# A nanobody against a helical face of a DUF1311 protein

A lone tryptophan marked our site, sitting on a helix between greasy side chains and positively charged ones. It belonged to the target, a DUF1311 domain-containing protein from Comamonadaceae.

The target sequence: MQRWVVMGLSLWLLAWGAAAQTRGDQAFTCQRAASKIDGLIEDWHAMVLEYQAEAKNPSVLQMWAEHRKGRLKTNFQKHCNRQWENHQAIFVCFSGSVTELGLALCRQVDTNPNDWQYKP

The starting nanobody: QVQLQESGGGSVQAGGSLRLSCVASGSTSGIFITDWYRQAPGKQRELVAGIVSDGSTYYGDFVKGRFTISRDNAKNTVYLQMDSLKPEDTAVYYCAALYIDSSNNIRVYWGHGTQVTVSS

Here is the predicted structure of the unmutated complex.
């Protein structure tokens, strides 16, 4: 019996468990990310106005407009579910954010070569 | 590269009306949102109304129903029709253009403001 096989199986099980946990967390993460975005978008937009747009993503303007129309939380959740496979890391970052600066910095965690953009 | 000029402010009695204009000049095709804000002495700036490039509109909760935002694209002008004015509406009114440039950066352009004074 090779001890190497047991260690290799344990590493595979840990990798499988992490991947399954990430996919199993999609619904929770998208719901939480949508709530965080909707709760912080006023402050994020105010930061853009006050400091003349250090944000390099026009998505904040579209999210702001949808927030004012009462549609952002629902539409962001749909967007997150639709784009989950492409942009998981940024949605995880949004779901853990507590400030508008934290939301704005989440762009730095996106690993997709095509920049994340919000499309309702 | 966008210049904004407000006009139409002045003094009116309570219950009166004013129409504010915000004229945009320069490279105006990148304007995504035009907002009206107001600021009274000692108070924070607050949203009055906004119009999105798609024609949709939104209002601050306290002014909805009394004010109407509209746009004339031929004149590059955004209007704020203010009816049933109250002394509490006394403030400097600013327009802001939220612009998306060709590099997808947000630019914010402010007008100089126009005074609205509503007497009892």
């Amino acid at each position: 019996m090779q001890r190497w096989v047991v260690m290799g199986l344990s590493l595979w099980l840990l990798a499988w468990g992490a991947a399954a946990q990430t996919r199993g967390d999609q619904a929770f993460t998208c719901q939480r990310a949508a709530s965080k975005i909707d709760g912080l978008i006023e402050d994020w937009h105010a930061m853009v106005l006050e400091y003349q747009a250090e944000a390099k993503n026009p998505s904040v303007l579209q999210m702001w407009a949808e927030h004012r129309k009462g549609r952002l939380k629902t539409n962001f959740q749909k967007h997150c579910n639709r784009q989950w496979e492409n942009h998981q890391a940024i949605f995880v970052c949004f779901s853990g954010s507590v400030t508008e600066l934290g939301l704005a910095l989440c762009r730095q965690v996106d690993t997709n070569p095509n920049d994340w953009q919000y499309k309702p | 590269q966008v210049q904004l000029q407000e006009s139409g402010g002045g003094s009116v009695q309570a219950g009166g009306s004013l129409r504010l204009s915000c004229v945009a000049s320069g490279s105006t095709s990148g304007i995504f949102i035009t907002d009206w804000y107001r600021q009274a002495p000692g108070k924070q700036r607050e949203l009055v109304a906004g119009i999105v490039s798609d024609g949709s509109t939104y209002y601050g909760d306290f002014v909805k129903g009394r004010f109407t935002i509209s746009r004339d694209n031929a004149k590059n002008t955004v209007y704020l029709q203010m009816d049933s004015l109250k002394p509490e509406d006394t403030a400097v009114y600013y327009c802001a253009a939220l612009y998306i440039d060709s590099s997808n950066n947000i630019r914010v352009y402010w007008g100089h403001g126009t005074q609205v004074t509503v007497s009892s």

Every structure and binding change here was a computer's prediction, never an observation. Numbering ran sequentially along each chain, without an antibody scheme. In each round, a script made paired swaps in the working design, the best nanobody so far.

## Around target Leu61 and Lys69

We began with p.Phe32Tyr and p.Asn104Gly. In CDR1, the first binding loop, Phe32 had rested on target Leu61 and Gln62, while CDR3's Asn104 lay against target Pro58. The variant showed far poorer predicted binding, with no reliable pose. Tyrosine may have crowded the helix, or glycine may have loosened CDR3.

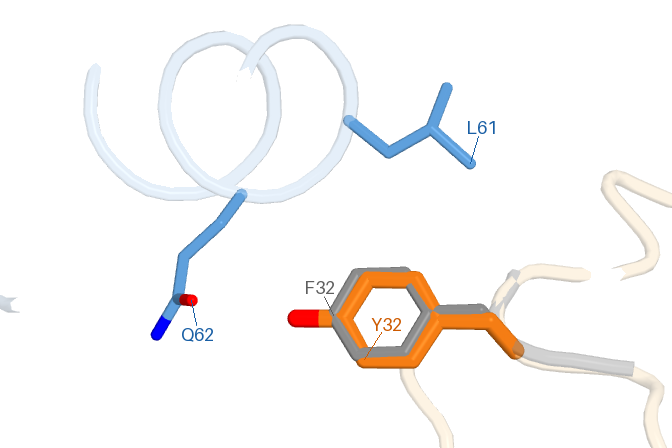
Here p.Phe32Tyr is overlaid on the earlier pose near target Leu61 and Gln62, with the old side chain gray, the new one orange and target residues blue. Only one of the repeated predictions is pictured each time, with dashes for its possible hydrogen bonds; a bond that most other predictions lack is treated as absent in the text.

Round two paired p.Ser56Gly with p.Asn104Asp. CDR2's Ser56 had hydrogen-bonded to target Lys69, and the binder's Asn104 had touched target Pro58. With these swaps, predicted binding declined steeply, and no trustworthy complex formed. Losing the serine hydroxyl or placing a charge against proline could explain it.

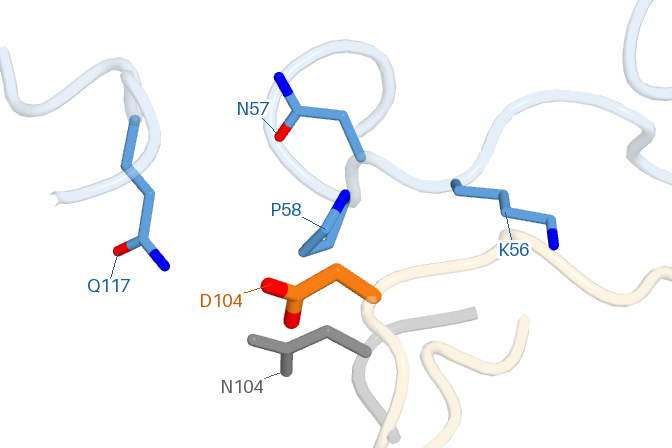
The p.Asn104Asp swap is overlaid on the earlier pose beside target Lys56, Asn57 and Pro58.

Next came p.Ile33Met and p.Ile100Trp. Both isoleucines, in CDR1 and CDR3 respectively, had touched target Leu61, and Ile100 also reached target Pro58. The model said the pair greatly weakened the interface, and it could not place the nanobody. Both replacements were hydrophobic, so shape was probably the problem.

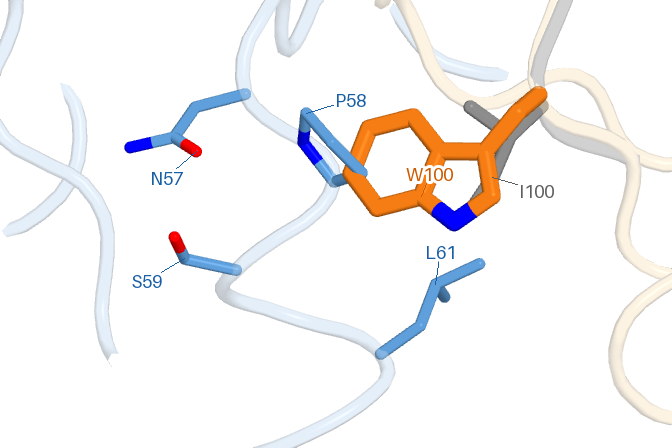
The p.Ile100Trp swap is overlaid on the earlier pose near target Pro58 and Leu61.

Round four brought p.Ser56Lys and p.Val108Leu. The serine had bonded to target Lys69, and CDR3's Val108 had leaned on target Leu49 and Gln52. The computed verdict was much worse binding, with the pose uncertain. One lysine may have repelled the other, or leucine may have overfilled valine's place.

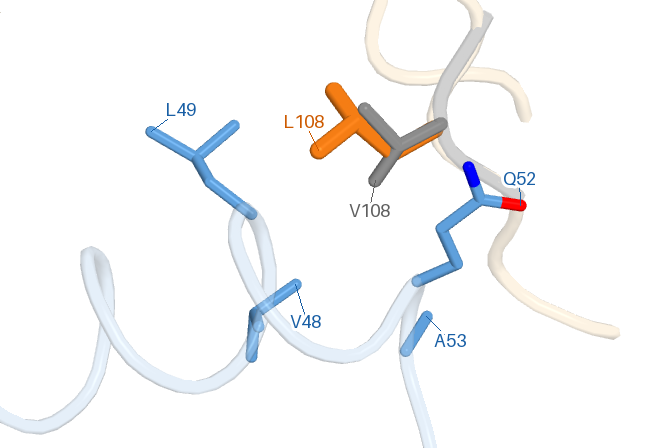
The p.Val108Leu swap is overlaid on the earlier pose near target Leu49 and Gln52.

Then came p.Tyr58Pro and p.Leu98Ala. CDR2's Tyr58 had hydrogen-bonded to target Trp64 and covered Ala65 and Arg68, while CDR3's Leu98 met target His45, Leu49 and Leu61. In simulations, this variant was predicted to bind far less favorably and found no convincing position. Both swaps removed packing surface, and proline may also have distorted the backbone.

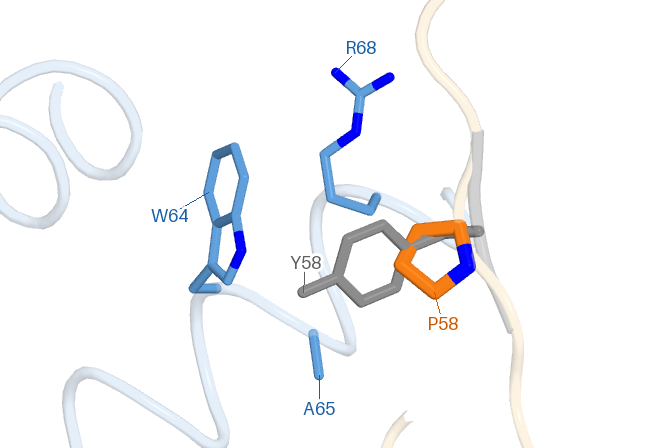
The p.Tyr58Pro swap is overlaid on the earlier pose near target Trp64, Ala65 and Arg68.

## CDR3 and the neighboring helices

Round six combined p.Phe32Tyr with p.Ile106Tyr. The phenylalanine had touched target Leu61 and Gln62, and CDR3's Ile106 had nestled among target Val48, Pro58 and Leu61. Per the model, the pair probably lowered affinity sharply, leaving no dependable pose. A ring may have been too large for that nook, though p.Phe32Tyr also remained suspect.

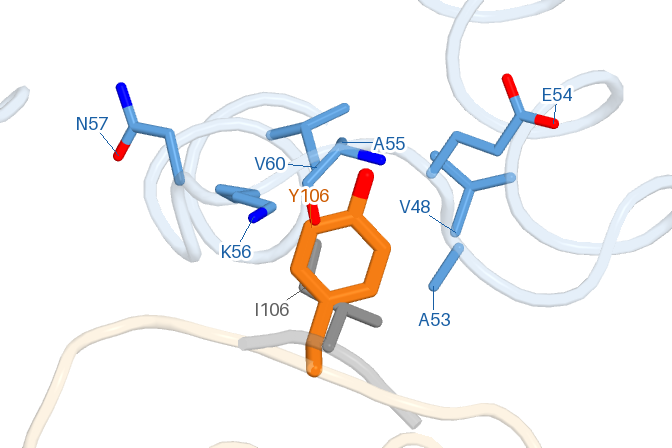
The p.Ile106Tyr swap is overlaid on the earlier pose near target Val48, Ala55 and Val60.

Round seven tried p.Ser56Ile and p.Ile106Leu, changing the binder's contacts with target Lys69 and that same nook. The variant showed much poorer computed binding, without a settled arrangement. Isoleucine could not supply serine's hydrogen bond, and leucine branches farther from the backbone than isoleucine, so either might have mattered.

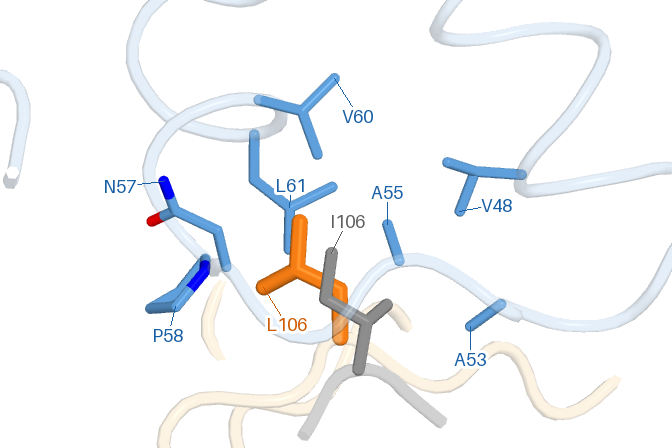
The p.Ile106Leu swap is overlaid on the earlier pose near target Val48, Pro58 and Leu61.

The p.Ser56Ile swap returned with p.Ile100Gln, at positions that had faced target Lys69 and target Pro58 and Leu61, respectively. When they entered the working design, predicted binding fell heavily, and placement became unreliable. Plausibly the chemistry was mismatched twice, with grease facing a charge and an amide facing grease.

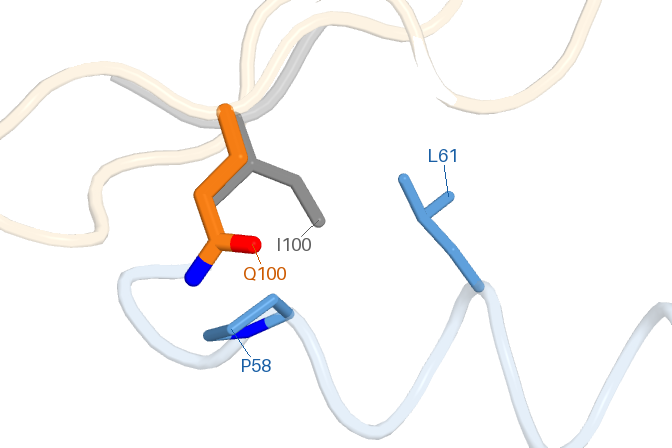
The p.Ile100Gln swap is overlaid on the earlier pose beside target Pro58 and Leu61.

Round nine brought p.Asp35Glu and p.Tyr59Leu. CDR1's Asp35 had only grazed target His45 and Trp64, while CDR2's Tyr59 bonded to target Arg68 through its backbone. The model said the pair strengthened the interface, and it became the working design.

The binder's Glu35 now hydrogen-bonded to target His45 and Trp64, and its Leu59 kept the backbone bond. Elsewhere, binder Asp54 gained a salt bridge with target Lys69, while binder Tyr58 lost touch with target Ala65. Glutamate's extra carbon probably brought its carboxylate within reach of both ring nitrogens, although neither swap was tested alone.

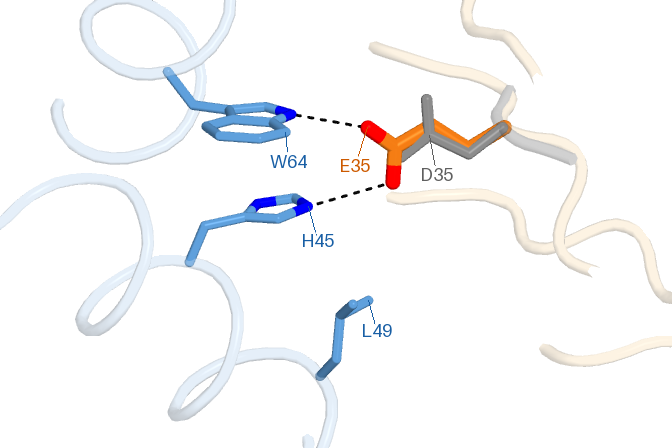
The p.Asp35Glu swap is shown with target His45, Leu49 and Trp64.

On that background came p.Leu98Asn and p.Ile100Pro. These CDR3 residues had both touched target Leu61, with Leu98 also on target Leu49 and Ile100 on target Pro58. The predicted verdict was a large loss, with no credible pose. Asparagine probably suited the greasy surface poorly, and proline may have bent the loop.

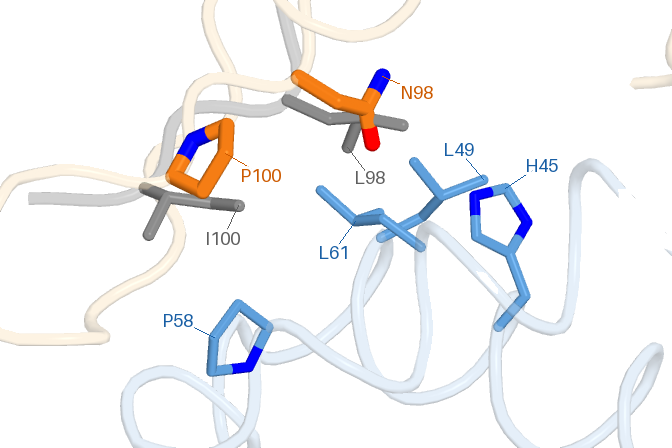
The p.Leu98Asn and p.Ile100Pro swaps are shown with target His45, Leu49, Pro58 and Leu61.

## CDR2 and the edges of CDR3

Round eleven paired p.Tyr58Gln with p.Asn105Asp. The tyrosine had engaged target Trp64 and Arg68, while CDR3's Asn105 merely brushed target Ala55 and Lys56. In simulations, the variant had much less favorable computed binding and lacked a clear orientation. Losing the flat ring against arginine seemed a likely cost, though the added charge could have contributed.

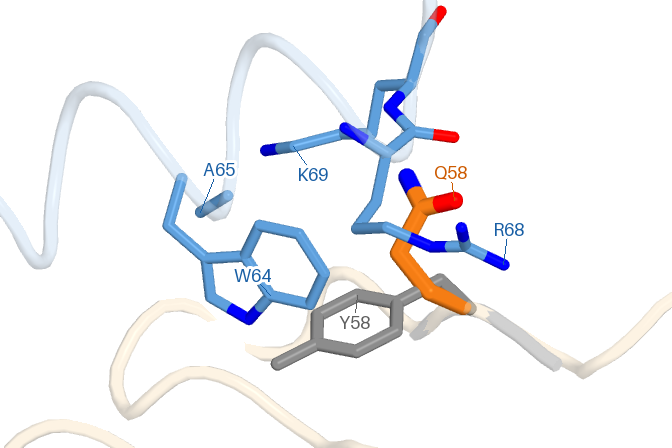
The p.Tyr58Gln swap is overlaid on the earlier pose near target Trp64 and Arg68.

Next were p.Ile100Leu and p.Ile106Ser. Both isoleucines had touched target Pro58 and Leu61, and Ile106 also met target Val48 and Ala55. Per the model, affinity probably dropped a long way, and the pose was unresolved. Serine offered the nook little hydrophobic surface, while leucine's different branching may have fitted poorly.

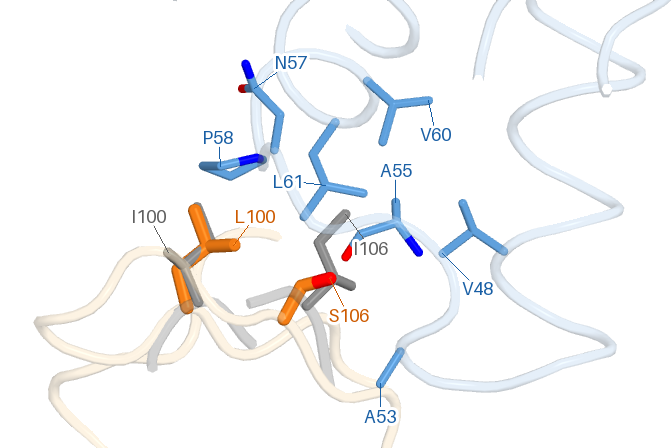
The p.Ile106Ser and p.Ile100Leu swaps are overlaid on the earlier pose near target Val48, Pro58 and Leu61.

Round thirteen put p.Ser56Ile and p.Tyr58Val into CDR2. The serine had bonded to and rested on target Lys69, and the tyrosine had engaged target Trp64 and Arg68. The variant showed far poorer modelled binding, with no firm placement. Losing a small polar contact and a broad ring together may have unseated this loop.

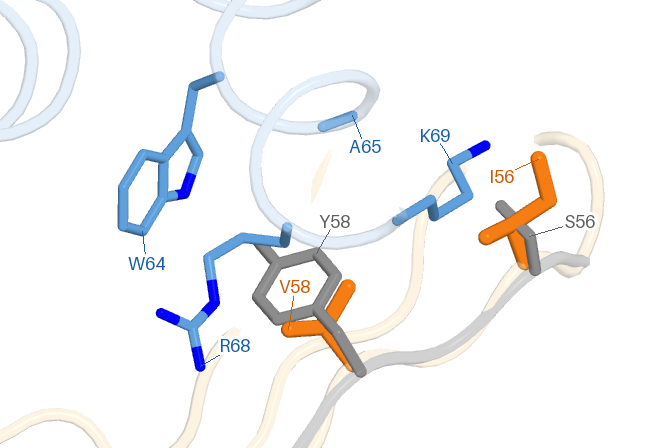
The p.Tyr58Val and p.Ser56Ile swaps are overlaid on the earlier pose near target Trp64, Arg68 and Lys69.

Then came p.Ser56Thr, facing target Lys69, and p.Arg107Trp, at a CDR3 position without lasting target contact. Once they were introduced, predicted binding declined drastically, and no reliable complex emerged. Threonine kept a hydroxyl, so the contacts offered no clear explanation.

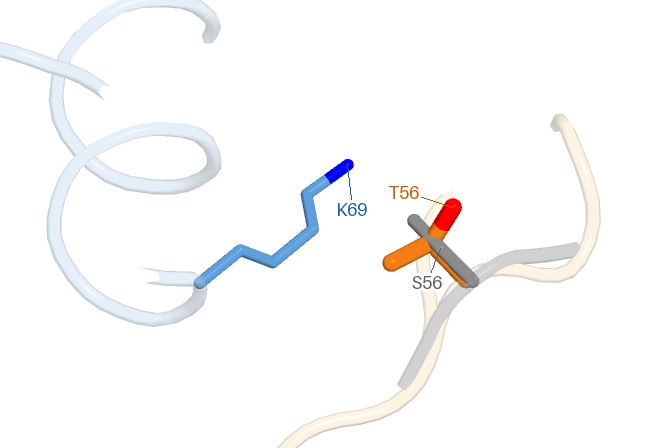
The p.Ser56Thr swap is overlaid on the earlier pose beside target Lys69.

## The Arg68 flank and the target's loop

Round fifteen tried p.Tyr58Glu and p.Asn104Val, replacing the binder's ring at target Trp64 and Arg68 and its amide at target Pro58. The model said they severely weakened the interface, leaving the pose in doubt. An acid near arginine apparently could not make up for the missing ring, or else valine disturbed CDR3.

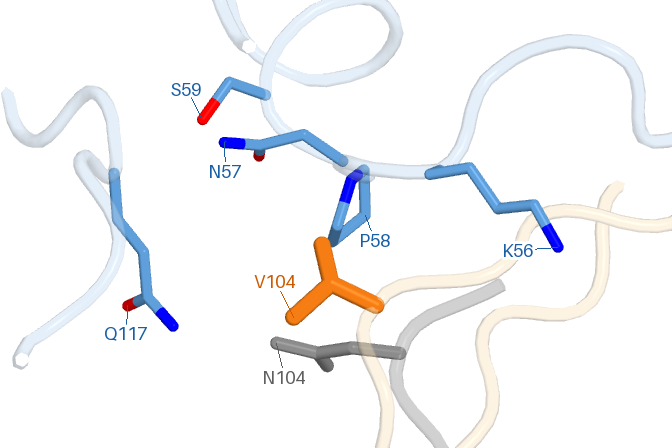
The p.Asn104Val swap is overlaid on the earlier pose near target Lys56, Asn57 and Pro58.

Round sixteen joined p.Ile33Gly with p.Tyr58Phe. The isoleucine had rested on target Leu61, and the tyrosine had bonded to target Trp64 while covering Arg68. The computed verdict was much worse binding, with no convincing pose. Glycine removed a whole side chain and phenylalanine only a hydroxyl, making glycine the likelier cause.

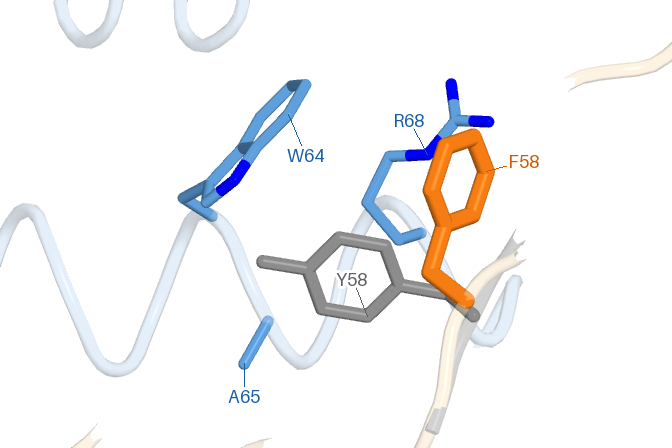
The p.Tyr58Phe swap is overlaid on the earlier pose near target Trp64, Ala65 and Arg68.

Round seventeen paired p.Tyr58Phe with p.Ile106Val. The tyrosine still engaged target Trp64 and Arg68, and the isoleucine sat among target Val48, Ala55, Pro58 and Leu61. In simulations, this variant was predicted to bind more favorably, and it became the working design.

The binder's Phe58 stayed on target Arg68 without the bond to Trp64, so the hydroxyl was dispensable here. Binder Val106 touched target Leu61 and Glu54 and made a backbone-to-backbone hydrogen bond with the latter. Binder Ser103 and Asn105 gained hydrogen bonds to target Lys56, and binder Val108 reached target Val48. Valine keeps isoleucine's branching with less bulk, which perhaps let CDR3 settle against the target's loop, though the credit belonged to the pair.

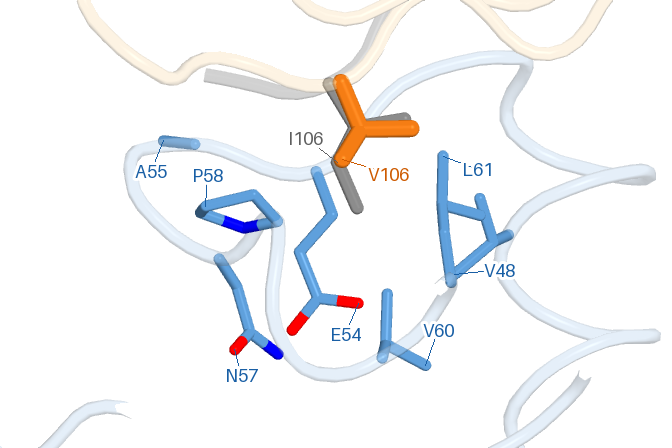
The p.Ile106Val swap is shown with target Val48, Glu54, Pro58 and Leu61.

Next came p.Phe32Leu and p.Ser103Arg. The phenylalanine had covered target Leu61 and Gln62, and CDR3's Ser103 had made a backbone hydrogen bond to target Lys56. Per the model, these swaps probably lowered affinity greatly.

The binder's Leu32 kept only target Leu61, and its Arg103 held no steady contact. Binder Asn105 lost its bond to target Lys56, while binder Val106 left target Glu54 for Ala55 and Pro58. Arginine near lysine may have pushed the loops apart, and the smaller leucine may have added to the cost.

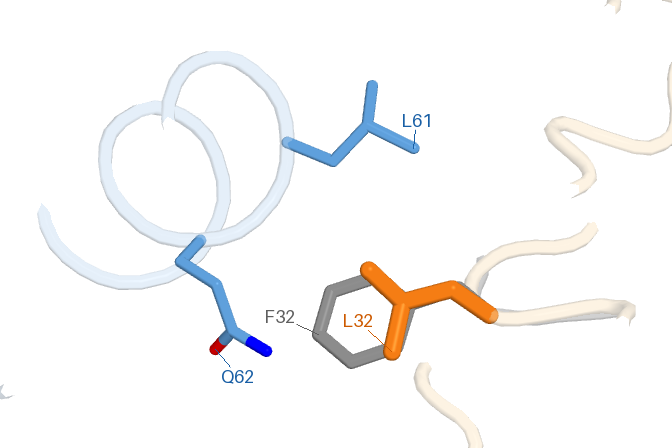
The p.Phe32Leu swap is shown with target Leu61 and Gln62.

Round nineteen brought p.Glu35Asn and p.Asp54Gln. The glutamate had bonded to target His45 and Trp64, and CDR2's aspartate had formed a salt bridge with target Lys69. The variant showed far poorer predicted binding and no dependable pose. Both charges were gone, and asparagine, like the original aspartate, was probably too short.

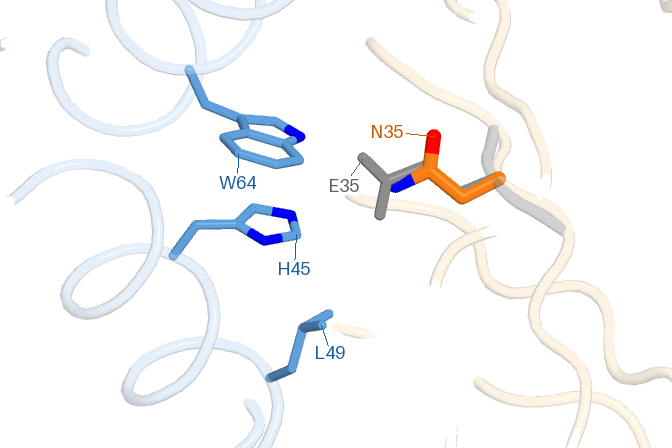
The p.Glu35Asn swap is overlaid on the earlier pose near target His45, Leu49 and Trp64.

## What this target wants

The best design came from round seventeen and carried p.Asp35Glu, p.Tyr58Phe, p.Tyr59Leu and p.Ile106Val. It was predicted to bind far better than the start, with a confidently modelled interface.

Its sequence: QVQLQESGGGSVQAGGSLRLSCVASGSTSGIFITEWYRQAPGKQRELVAGIVSDGSTFLGDFVKGRFTISRDNAKNTVYLQMDSLKPEDTAVYYCAALYIDSSNNVRVYWGHGTQVTVSS

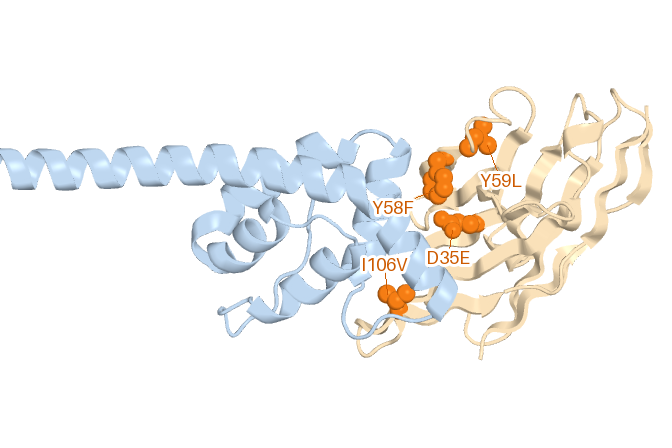
The final complex shows the target in pale blue, the binder in pale orange and the changed side chains as orange spheres.

The predictions favored close-fitting hydrophobic cover for target Leu61, supplied by binder Phe32, Ile33, Leu98, Ile100 and Val106. Binder Tyr37, Val108 and Trp110 covered target Leu49, and binder Leu47 lay against target Trp64 and Arg68.

Around that core, they favored a long acid at binder position 35 for target His45 and Trp64, and an aromatic ring at binder position 58 for target Arg68. Target Lys69 suited a nearby acid and a small hydroxyl, the binder's Asp54 and Ser56. Compact, branched valines at binder positions 106 and 108 accompanied a seam of backbone hydrogen bonds along the target's loop, from Gln52 to Asn57.

Because swaps always came in pairs, the warnings stayed provisional. The predictions disfavored bulky or polar replacements in the hydrophobic core, new glycines or prolines at contact positions, positive charges facing the target's lysines, and the loss of the binder's Ser56, its ring at position 58 or its acids at 35 and 54.